Designing a minibinder against Pseudovibrio MutT

The target is the 8-oxo-dGTP pyrophosphatase MutT, a NUDIX family enzyme from Pseudovibrio.

Target sequence: MQPRHKAYVYMTCGTHLLVFDEPETNIAGTLQVPGGTLDPGESYLQAARREFEEETGLSVTGALEHFEGHDYFYDHSKTLDAELHRRRFFHLNVQEKAKQNWDHYEMTPNDGGDPILFRFFWVDLANNETKSKLMMHGGFDLPLQQLCKRLNIAQ

Starting minibinder: MSDDEEFLETAEAIGGKPLADIYYRVSETETVRVLLFKRGAALITLLDADGNPLGTDKAVFPPGTRRPTLAQAELLADAIREKIAQ

In silico complex, binder last:
């Protein structure tokens, strides 16, 4: 089994986290953070910066700080092939929100499909109801909890 | 607090006490210990022939996993070996 290397960026302003969903695909309403698969020869940090800028349309204006990582195993009982994602999570702290909410198209998806609409907005991690919704997806509850500890947000 | 201790604290906060503590022989001289929590978080320790820790890795298994496979343990041993070699 060959791992797929993934890098993710958690951008925060105060207690707010930048998230997006894909309102026009079959996963509409599922909240995500910018990230993706490393290109050949990339480090995790290089991929984090590239994926963040490509997906958000923003420029990285601060330090990307690695804060967590894990090897995520997908449910093998539901697929013919095993899938392993080797994930590294980066924190980008900013002093101001450059934009409050916006749409950005991924014009050249790696799979060669139609452009994908990403809808970006901020969620307040100090709100327990919002946090609970984010903690329900795909092993991302662990980095989210670690991020909250970094931010001194009560769990 | 070490990175591993912080991970274990978070895994316990999410999933409660460990679900399983399993040992896999992955070579003539090495064993992998898997400390598994209910929501799939696990701390992996690579052990030498005397039971001394060589290194660790953090993993997440699918929800409902009660016992990782030997193949999964072997992949995680490789991850630890790569970290040690750095």
């Amino acid at each position: 089994m060959q791992p797929r290397h993934k890098a993710y960026v958690y951008m925060t302003c105060g207690t707010h986290l930048l998230v997006f969903d894909e309102p026009e695909t079959n996963i509409a309403g599922t909240l995500q953070v910018p990230g993706g698969t490393l290109d050949p020869g990339e480090s995790y940090l290089q991929a984090a910066r590239r994926e963040f800028e490509e997906e958000t349309g923003l420029s990285v204006t601060g330090a990307l700080e690695h804060f967590e990582g894990h090897d995520y195993f997908y449910d093998h009982s539901k697929t013919l092939d095993a899938e392993l994602h080797r994930r590294r999570f980066f924190h980008l702290n900013v002093q101001e929100k450059a934009k409050q909410n916006w749409d950005h198209y991924e014009m050249t998806p790696n799979d060669g499909g139609d452009p994908i609409l990403f809808r970006f907005f901020w969620v307040d991690l100090a709100n327990n109801e919002t946090k609970s919704k984010l903690m329900m997806h795909g092993g991302f509850d662990l980095p989210l909890q670690q991020l909250c500890k970094r931010l001194n947000i009560a769990q | 607090m070490s990175d591993d201790e912080e991970f274990l604290e978070t895994a316990e906060a999410i999933g409660g006490k460990p679900l399983a503590d399993i040992y896999y022989r992955v070579s003539e001289t090495e064993t992998v210990r898997v400390l598994l929590f209910k929501r799939g978080a696990a701390l992996i320790t690579l052990l030498d022939a005397d039971g001394n820790p060589l290194g660790t890795d953090k993993a997440v298994f699918p929800p409902g996993t009660r016992r990782p496979t030997l193949a999964q343990a072997e992949l995680l041993a490789d991850a630890i070996r790569e970290k040690i070699a750095q």

None of these binders has been made or assayed, so every structure and every effect on binding is a prediction.

1. The first candidate carries p.Glu6Phe, p.Arg39Glu, p.Lys58Leu and p.Glu82Leu, and it is predicted to bind far worse than the starting design, our baseline. The model finds no reliable placement for it, so we can reason only from the old contacts. The binder's Arg39, Lys58 and Glu82 form salt bridges with the target's Asp141, Glu68 and Arg86, respectively, while Glu6 only grazes the surface. Leucine cannot replace a charge, and the loss of these pairings together may be the cause.

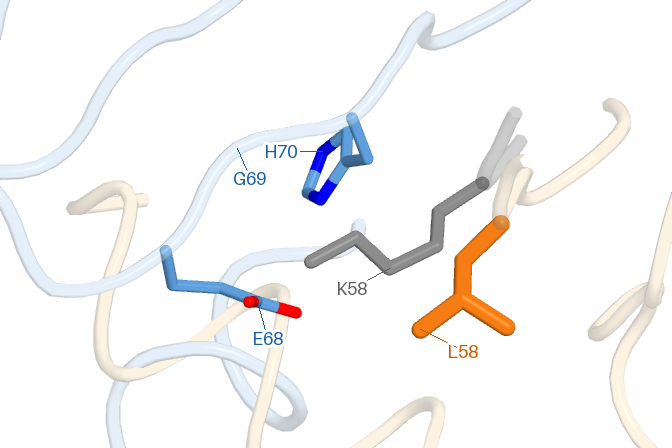
The p.Lys58Leu mutation, overlaid on the earlier pose near target Glu68, Gly69 and His70, with the old side chain in gray, the new one in orange and target residues in blue. Each close-up shows one of several predicted models, with close polar atoms joined by dashes; a bond that most other predictions lack is treated as absent in the text.

2. With p.Glu9Tyr, p.Thr10Glu, p.Ala59Gln and p.Gln72Trp, the modelled interface deteriorates sharply, and no dependable pose emerges. In the baseline, the binder's first helix uses Glu9 to pair with target Lys149 and Thr10 to hydrogen-bond with target Gln146. Tyrosine removes the charge at one site, and glutamate adds one at the other. Binder Ala59 and Gln72 both lie by target Phe73, where larger side chains might not fit.

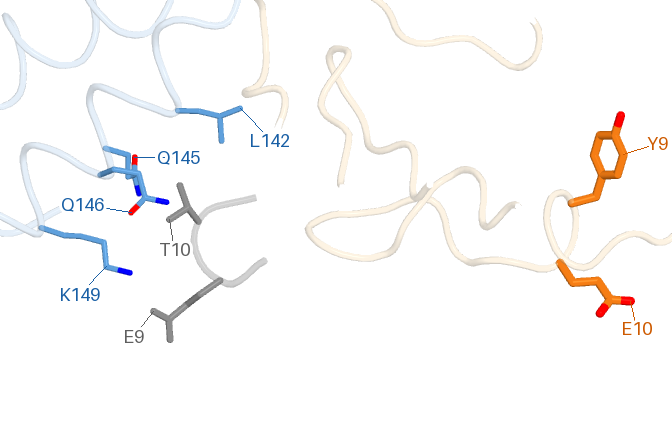
The p.Thr10Glu and p.Glu9Tyr mutations, overlaid on the earlier pose, with target Leu142, Gln145, Gln146 and Lys149.

3. Next come p.Ala11Ile, p.Ile14Leu, p.Val60Gln and p.Leu70Pro. This candidate is much less likely to bind, by the model, which cannot settle on a complex. Binder Val60 sits in the fourth strand, with its backbone hydrogen-bonded to target Asp71 and Phe73 and its side chain against His70 and Tyr72. A polar glutamine plausibly suits that ring-lined spot poorly. But binder positions 11 and 14, both near target Leu142, change shape too, and proline enters the second helix, so no single mutation can be blamed.

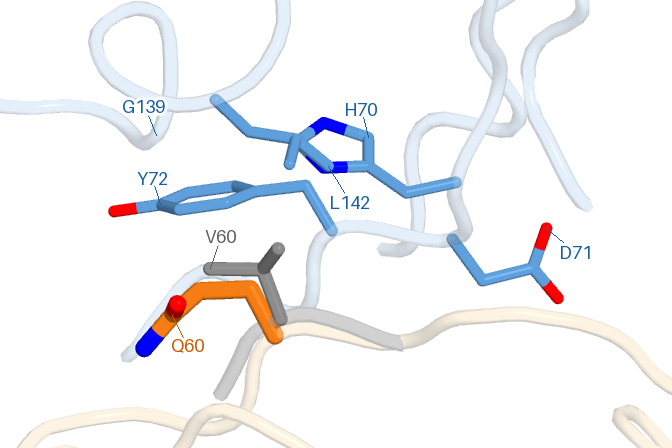
The p.Val60Gln mutation, with target His70, Asp71, Tyr72, Gly139 and Leu142.

4. The combination of p.Ile14Thr, p.Gln72Asp, p.Leu75Glu and p.Leu76Lys ranks far worse, with no trustworthy pose. In the baseline, binder Ile14 rests against target Asp141, Leu142 and Gln145. From the second helix, Gln72 meets target Phe73, Leu75 meets Met1, and Leu76 covers Asp71 and Phe73. Burying a charge costs it its surrounding water, so three new charges on this largely nonpolar face are a likely problem.

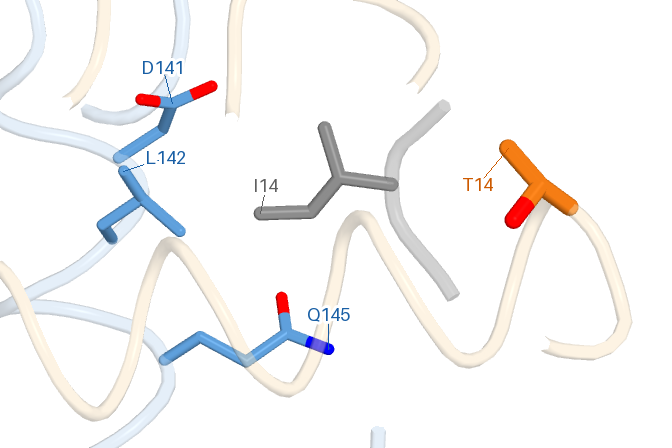
The p.Ile14Thr mutation, overlaid on the earlier pose, with target Asp141, Leu142 and Gln145.

5. Now take p.Asp3Asn, p.Ala13Leu, p.Lys58Asn and p.Gln72His. Predicted binding falls steeply, and the binder's position becomes uncertain. Neutralizing binder Asp3 should relieve its repulsion with target Glu68, and Ala13 has no regular contact to lose. However, asparagine at 58 can neither pair with Glu68 as lysine does nor offer as long a chain to target His70. That loss is a reasonable suspect, as is the change beside target Phe73 at binder position 72.

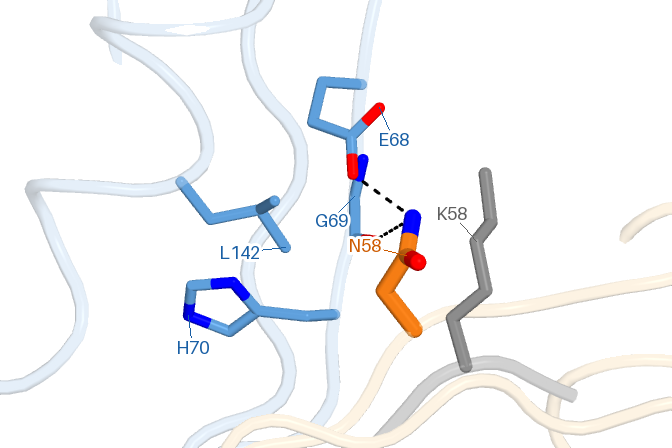
The p.Lys58Asn mutation, with target Glu68, Gly69, His70 and Leu142.

6. A candidate with p.Arg25Glu and p.Val60Phe ranks about level with the baseline. Binder position 25 is off the interface either way. Phe60 keeps valine's backbone hydrogen bonds and its contacts with target His70 and Tyr72, and the larger ring also reaches Gly139 and Leu142. Binder Ala59 gains contact with target Asp71, and Leu75 with Leu84 and Arg86. In exchange, binder Thr10 loses its hydrogen bond to Gln146, and Ile14 and Arg39 let go of Asp141. The gains and losses seem to cancel, and the starting design remains the baseline.

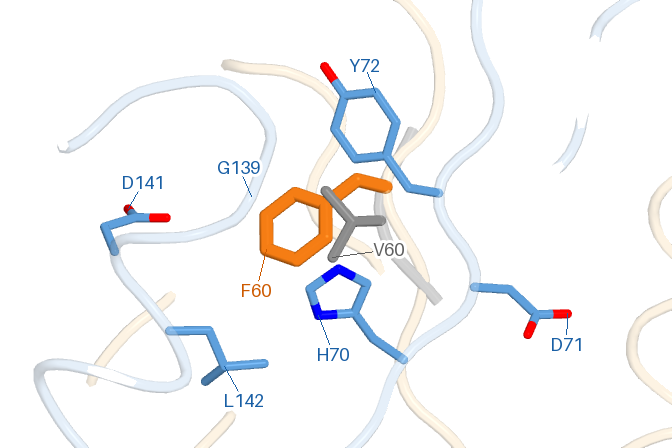
The p.Val60Phe mutation, with target His70, Asp71, Tyr72, Gly139, Asp141 and Leu142.

7. When we introduce p.Thr10His, p.Phe61Leu and p.Pro62Tyr, the binder is predicted to bind much worse and cannot be placed with confidence. Binder Phe61 and Pro62, at the end of the fourth strand and the start of the next loop, both lie against target Phe73, with Pro62 also touching Asp75. These mutations remove an aromatic partner and a rigid backbone unit together, which may loosen that patch. Histidine also replaces the small threonine beside target Gln145 and Gln146.

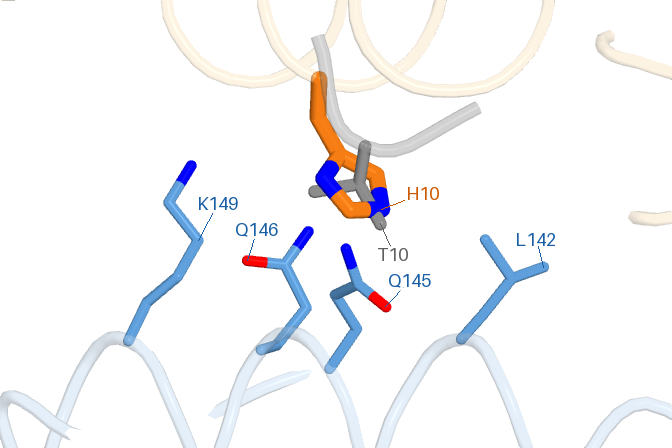
The p.Thr10His mutation, overlaid on the earlier pose, with target Leu142, Gln145, Gln146 and Lys149.

8. For p.Glu6Thr, p.Glu9Ala, p.Ala59Arg and p.Glu82Tyr, the modelled interface deteriorates severely, leaving no credible arrangement. Three acidic side chains disappear, including binder Glu9 and Glu82, the partners of target Lys149 and Arg86. Meanwhile, a long arginine replaces Ala59, which only brushes target His70, Asp71 and Phe73. Lost charge pairing or crowding beside the paired strands could each account for the result.

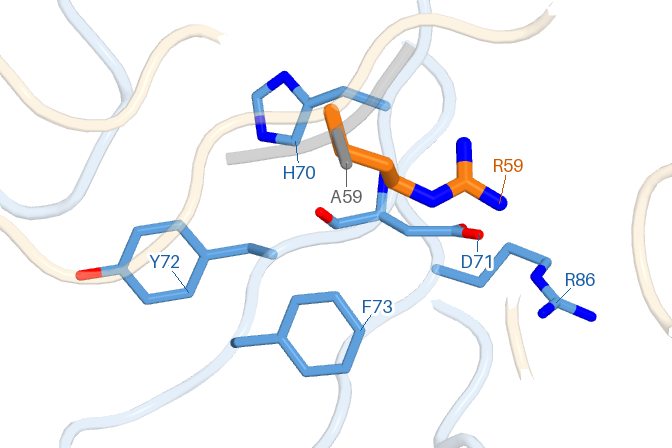
The p.Ala59Arg mutation, overlaid on the earlier pose, with target His70, Asp71, Tyr72, Phe73 and Arg86.

9. Here we have p.Arg25Glu, p.Arg39Gly, p.Asp78Glu and p.Ile84Ala. The candidate is more likely to bind, by the model, and becomes the baseline with all four mutations. The contacts do not explain why. Binder positions 25, 78 and 84 have no lasting contact with the target before or after, and glycine in the loop at 39 gives up the salt bridge to target Asp141. We do learn that this bridge is dispensable here, so its loss alone is an unlikely explanation for candidate 1.

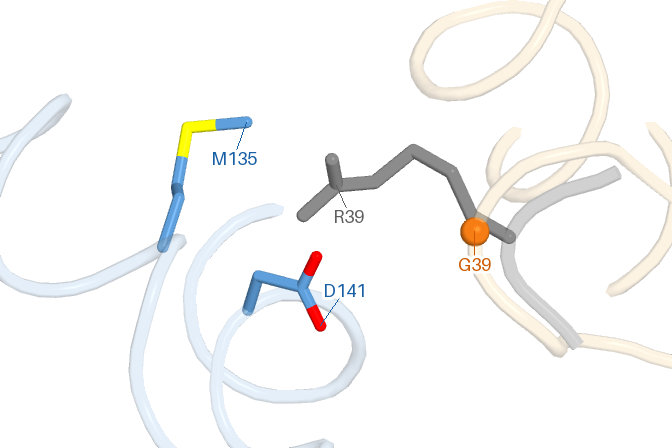
The p.Arg39Gly mutation, with target Met135 and Asp141.

10. Adding p.Pro63Leu and p.Glu82Tyr gives a design that ranks worse than the new baseline. Binder Glu82, in the second helix, pairs with target Arg86, whereas tyrosine finds no stable partner. Target Asp71 also trades contact with binder Asp57 for contact with Leu76. The missing salt bridge is the most visible explanation, although replacing Pro63 could alter the binder's loop even without touching the target.

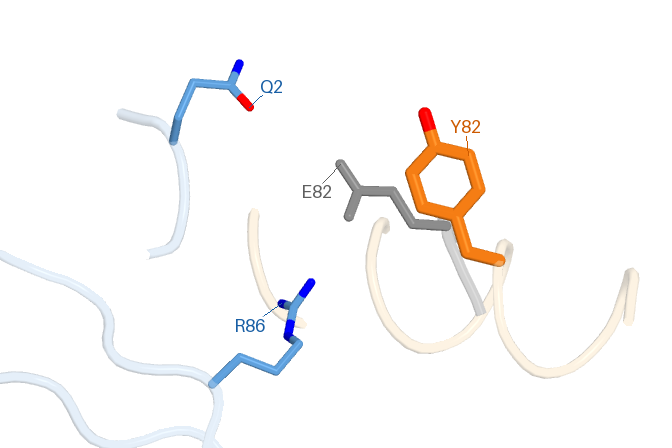
The p.Glu82Tyr mutation, with target Gln2 and Arg86.

11. The set p.Ala13Trp, p.Asp57Tyr, p.Phe61Gln and p.Leu76Ala is predicted to bind far worse, and its pose is unresolved. Tyrosine at binder position 57 removes a negative charge near target Asp71, which ought to be welcome. But binder Phe61 and Leu76 both press against target Phe73, and making one polar and the other small probably strips that ring of its cover. Tryptophan also adds considerable bulk where Ala13 just skims target Gln145.

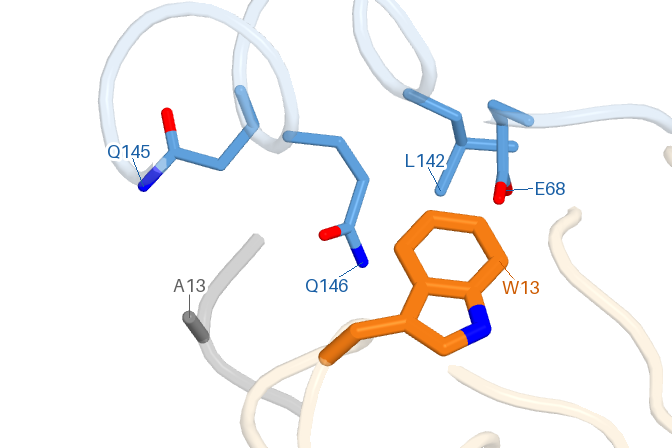
The p.Ala13Trp mutation, overlaid on the earlier pose, with target Glu68, Leu142, Gln145 and Gln146.

12. With p.Val60Phe and p.Ile80Val, the modelled interface improves, and both mutations enter the baseline. Binder Phe60 again extends from target His70 and Tyr72 to Gly139 and Leu142 while keeping the backbone bonds, and position 80 stays clear of the target. The pose shifts. Binder Glu6 gives up a hydrogen bond to Gln146 and takes over from Glu9 as the partner of Lys149. Binder Thr10 leaves Leu142, while Lys58 settles against Glu68 and Asp3 comes unfavorably near it. Fuller packing by the ring is an attractive explanation, but the same mutation brought no net gain in candidate 6, so its value may depend on the rest of the binder.

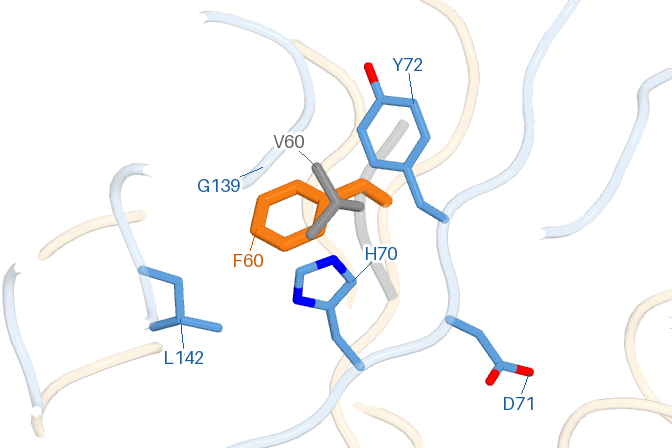
The p.Val60Phe mutation, with target His70, Asp71, Tyr72, Gly139 and Leu142.

13. We turn to p.Glu6Ser, p.Phe61Met, p.Gln72Arg and p.Glu82Leu. By the model, binding becomes much less likely, and no firm pose is found. Serine cannot keep the salt bridge from binder Glu6 to target Lys149. Binder Phe61 and Gln72, both neighbors of target Phe73, become a flexible chain and a positive charge. Glu82 is only in slight contact with target Tyr44, Arg86 and Arg88 in this baseline, so the other changes may matter more.

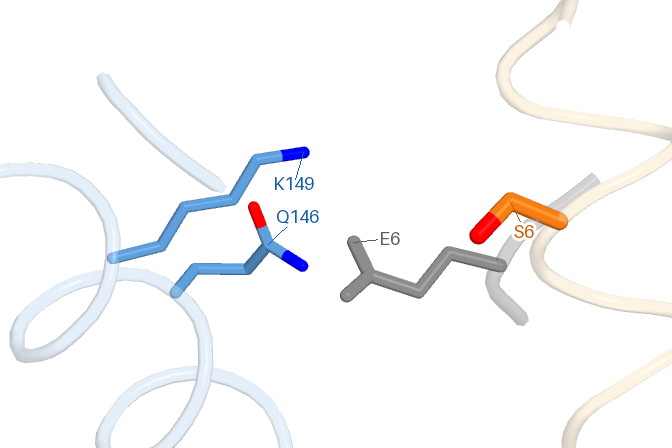
The p.Glu6Ser mutation, overlaid on the earlier pose, with target Gln146 and Lys149.

14. The candidate bearing p.Ala13Arg, p.Leu36Ile and p.Leu70Pro is predicted to bind better, and all three mutations are carried forward. None of these binder positions holds a contact with the target, before or after, so the contacts offer no explanation. An effect on the binder's own shape is possible, since the changes fall in both helices and the second strand. Pro70 is evidently tolerated here, which makes it a weaker suspect in candidate 3.

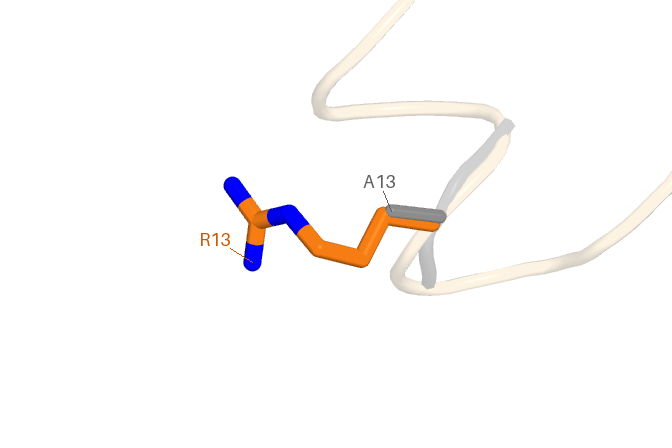
The p.Ala13Arg mutation, with no target residue near enough to be drawn.

15. With p.Phe7Leu and p.Lys58Phe, the design ranks far worse, and the baseline stands. In the binder's first helix, Phe7 lies against target Leu142, a contact that the smaller leucine does not maintain. Phe58 keeps the backbone hydrogen bond to target Asp71 and touches Glu68 and Leu142, but it cannot form lysine's salt bridge. Binder Ile14 gains contact with Leu142 and Gln145. The new packing apparently fails to repay the lost charge pair, the lost Phe7 contact, or both.

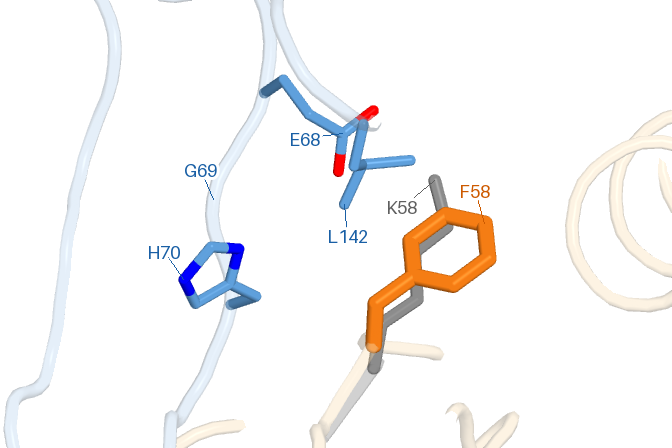
The p.Lys58Phe mutation, with target Glu68, Gly69, His70 and Leu142.

The best design overall is candidate 14, which is predicted to bind far better than the start and has a confidently modelled interface. It carries p.Ala13Arg, p.Arg25Glu, p.Leu36Ile, p.Arg39Gly, p.Val60Phe, p.Leu70Pro, p.Asp78Glu, p.Ile80Val and p.Ile84Ala.

Final sequence: MSDDEEFLETAERIGGKPLADIYYEVSETETVRVLIFKGGAALITLLDADGNPLGTDKAFFPPGTRRPTPAQAELLAEAVREKAAQ

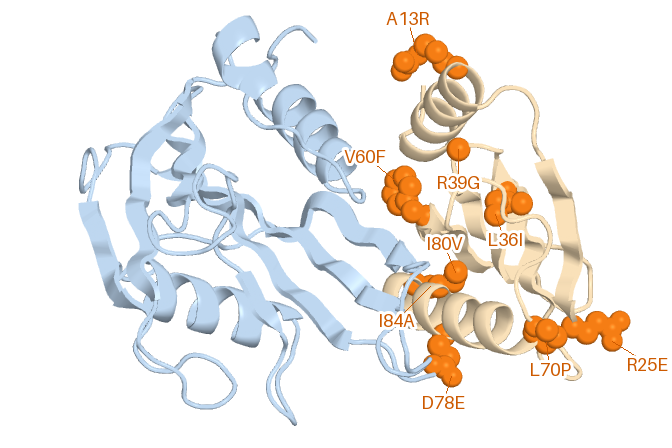
The whole final complex, with the target in pale blue, the binder in pale orange and the side chains that differ from the start as orange spheres.

So what does this target want? The predictions favor a binder strand that pairs with the target's own, through backbone hydrogen bonds from binder positions 58 and 60 to target Asp71 and Phe73. They favor a hydrophobic side chain at 60, where the best design's phenylalanine spans target His70, Tyr72, Gly139 and Leu142. Target Phe73 is best left surrounded by binder Phe61, Pro62, Gln72 and Leu76, with Phe7 against target Leu142 and Leu75 against Met1 and Leu84.

Around this core, the predictions favor complementary charges: binder Lys58 for target Glu68, acidic residues in the first helix for Lys149 (finally Asp3 and Glu6), and Glu82 near Arg86 and Arg88, pairing with the latter in the final model. The bridge to target Asp141 is optional.

The predictions argue against replacing Lys58, Phe61, Gln72 or Glu82, and against putting charges on the nonpolar face of the second helix. Every candidate that did so ranks worse, though always with other mutations alongside, so these cautions are inferences. Positions away from the target are the safer ones to vary, and most of the retained mutations lie there.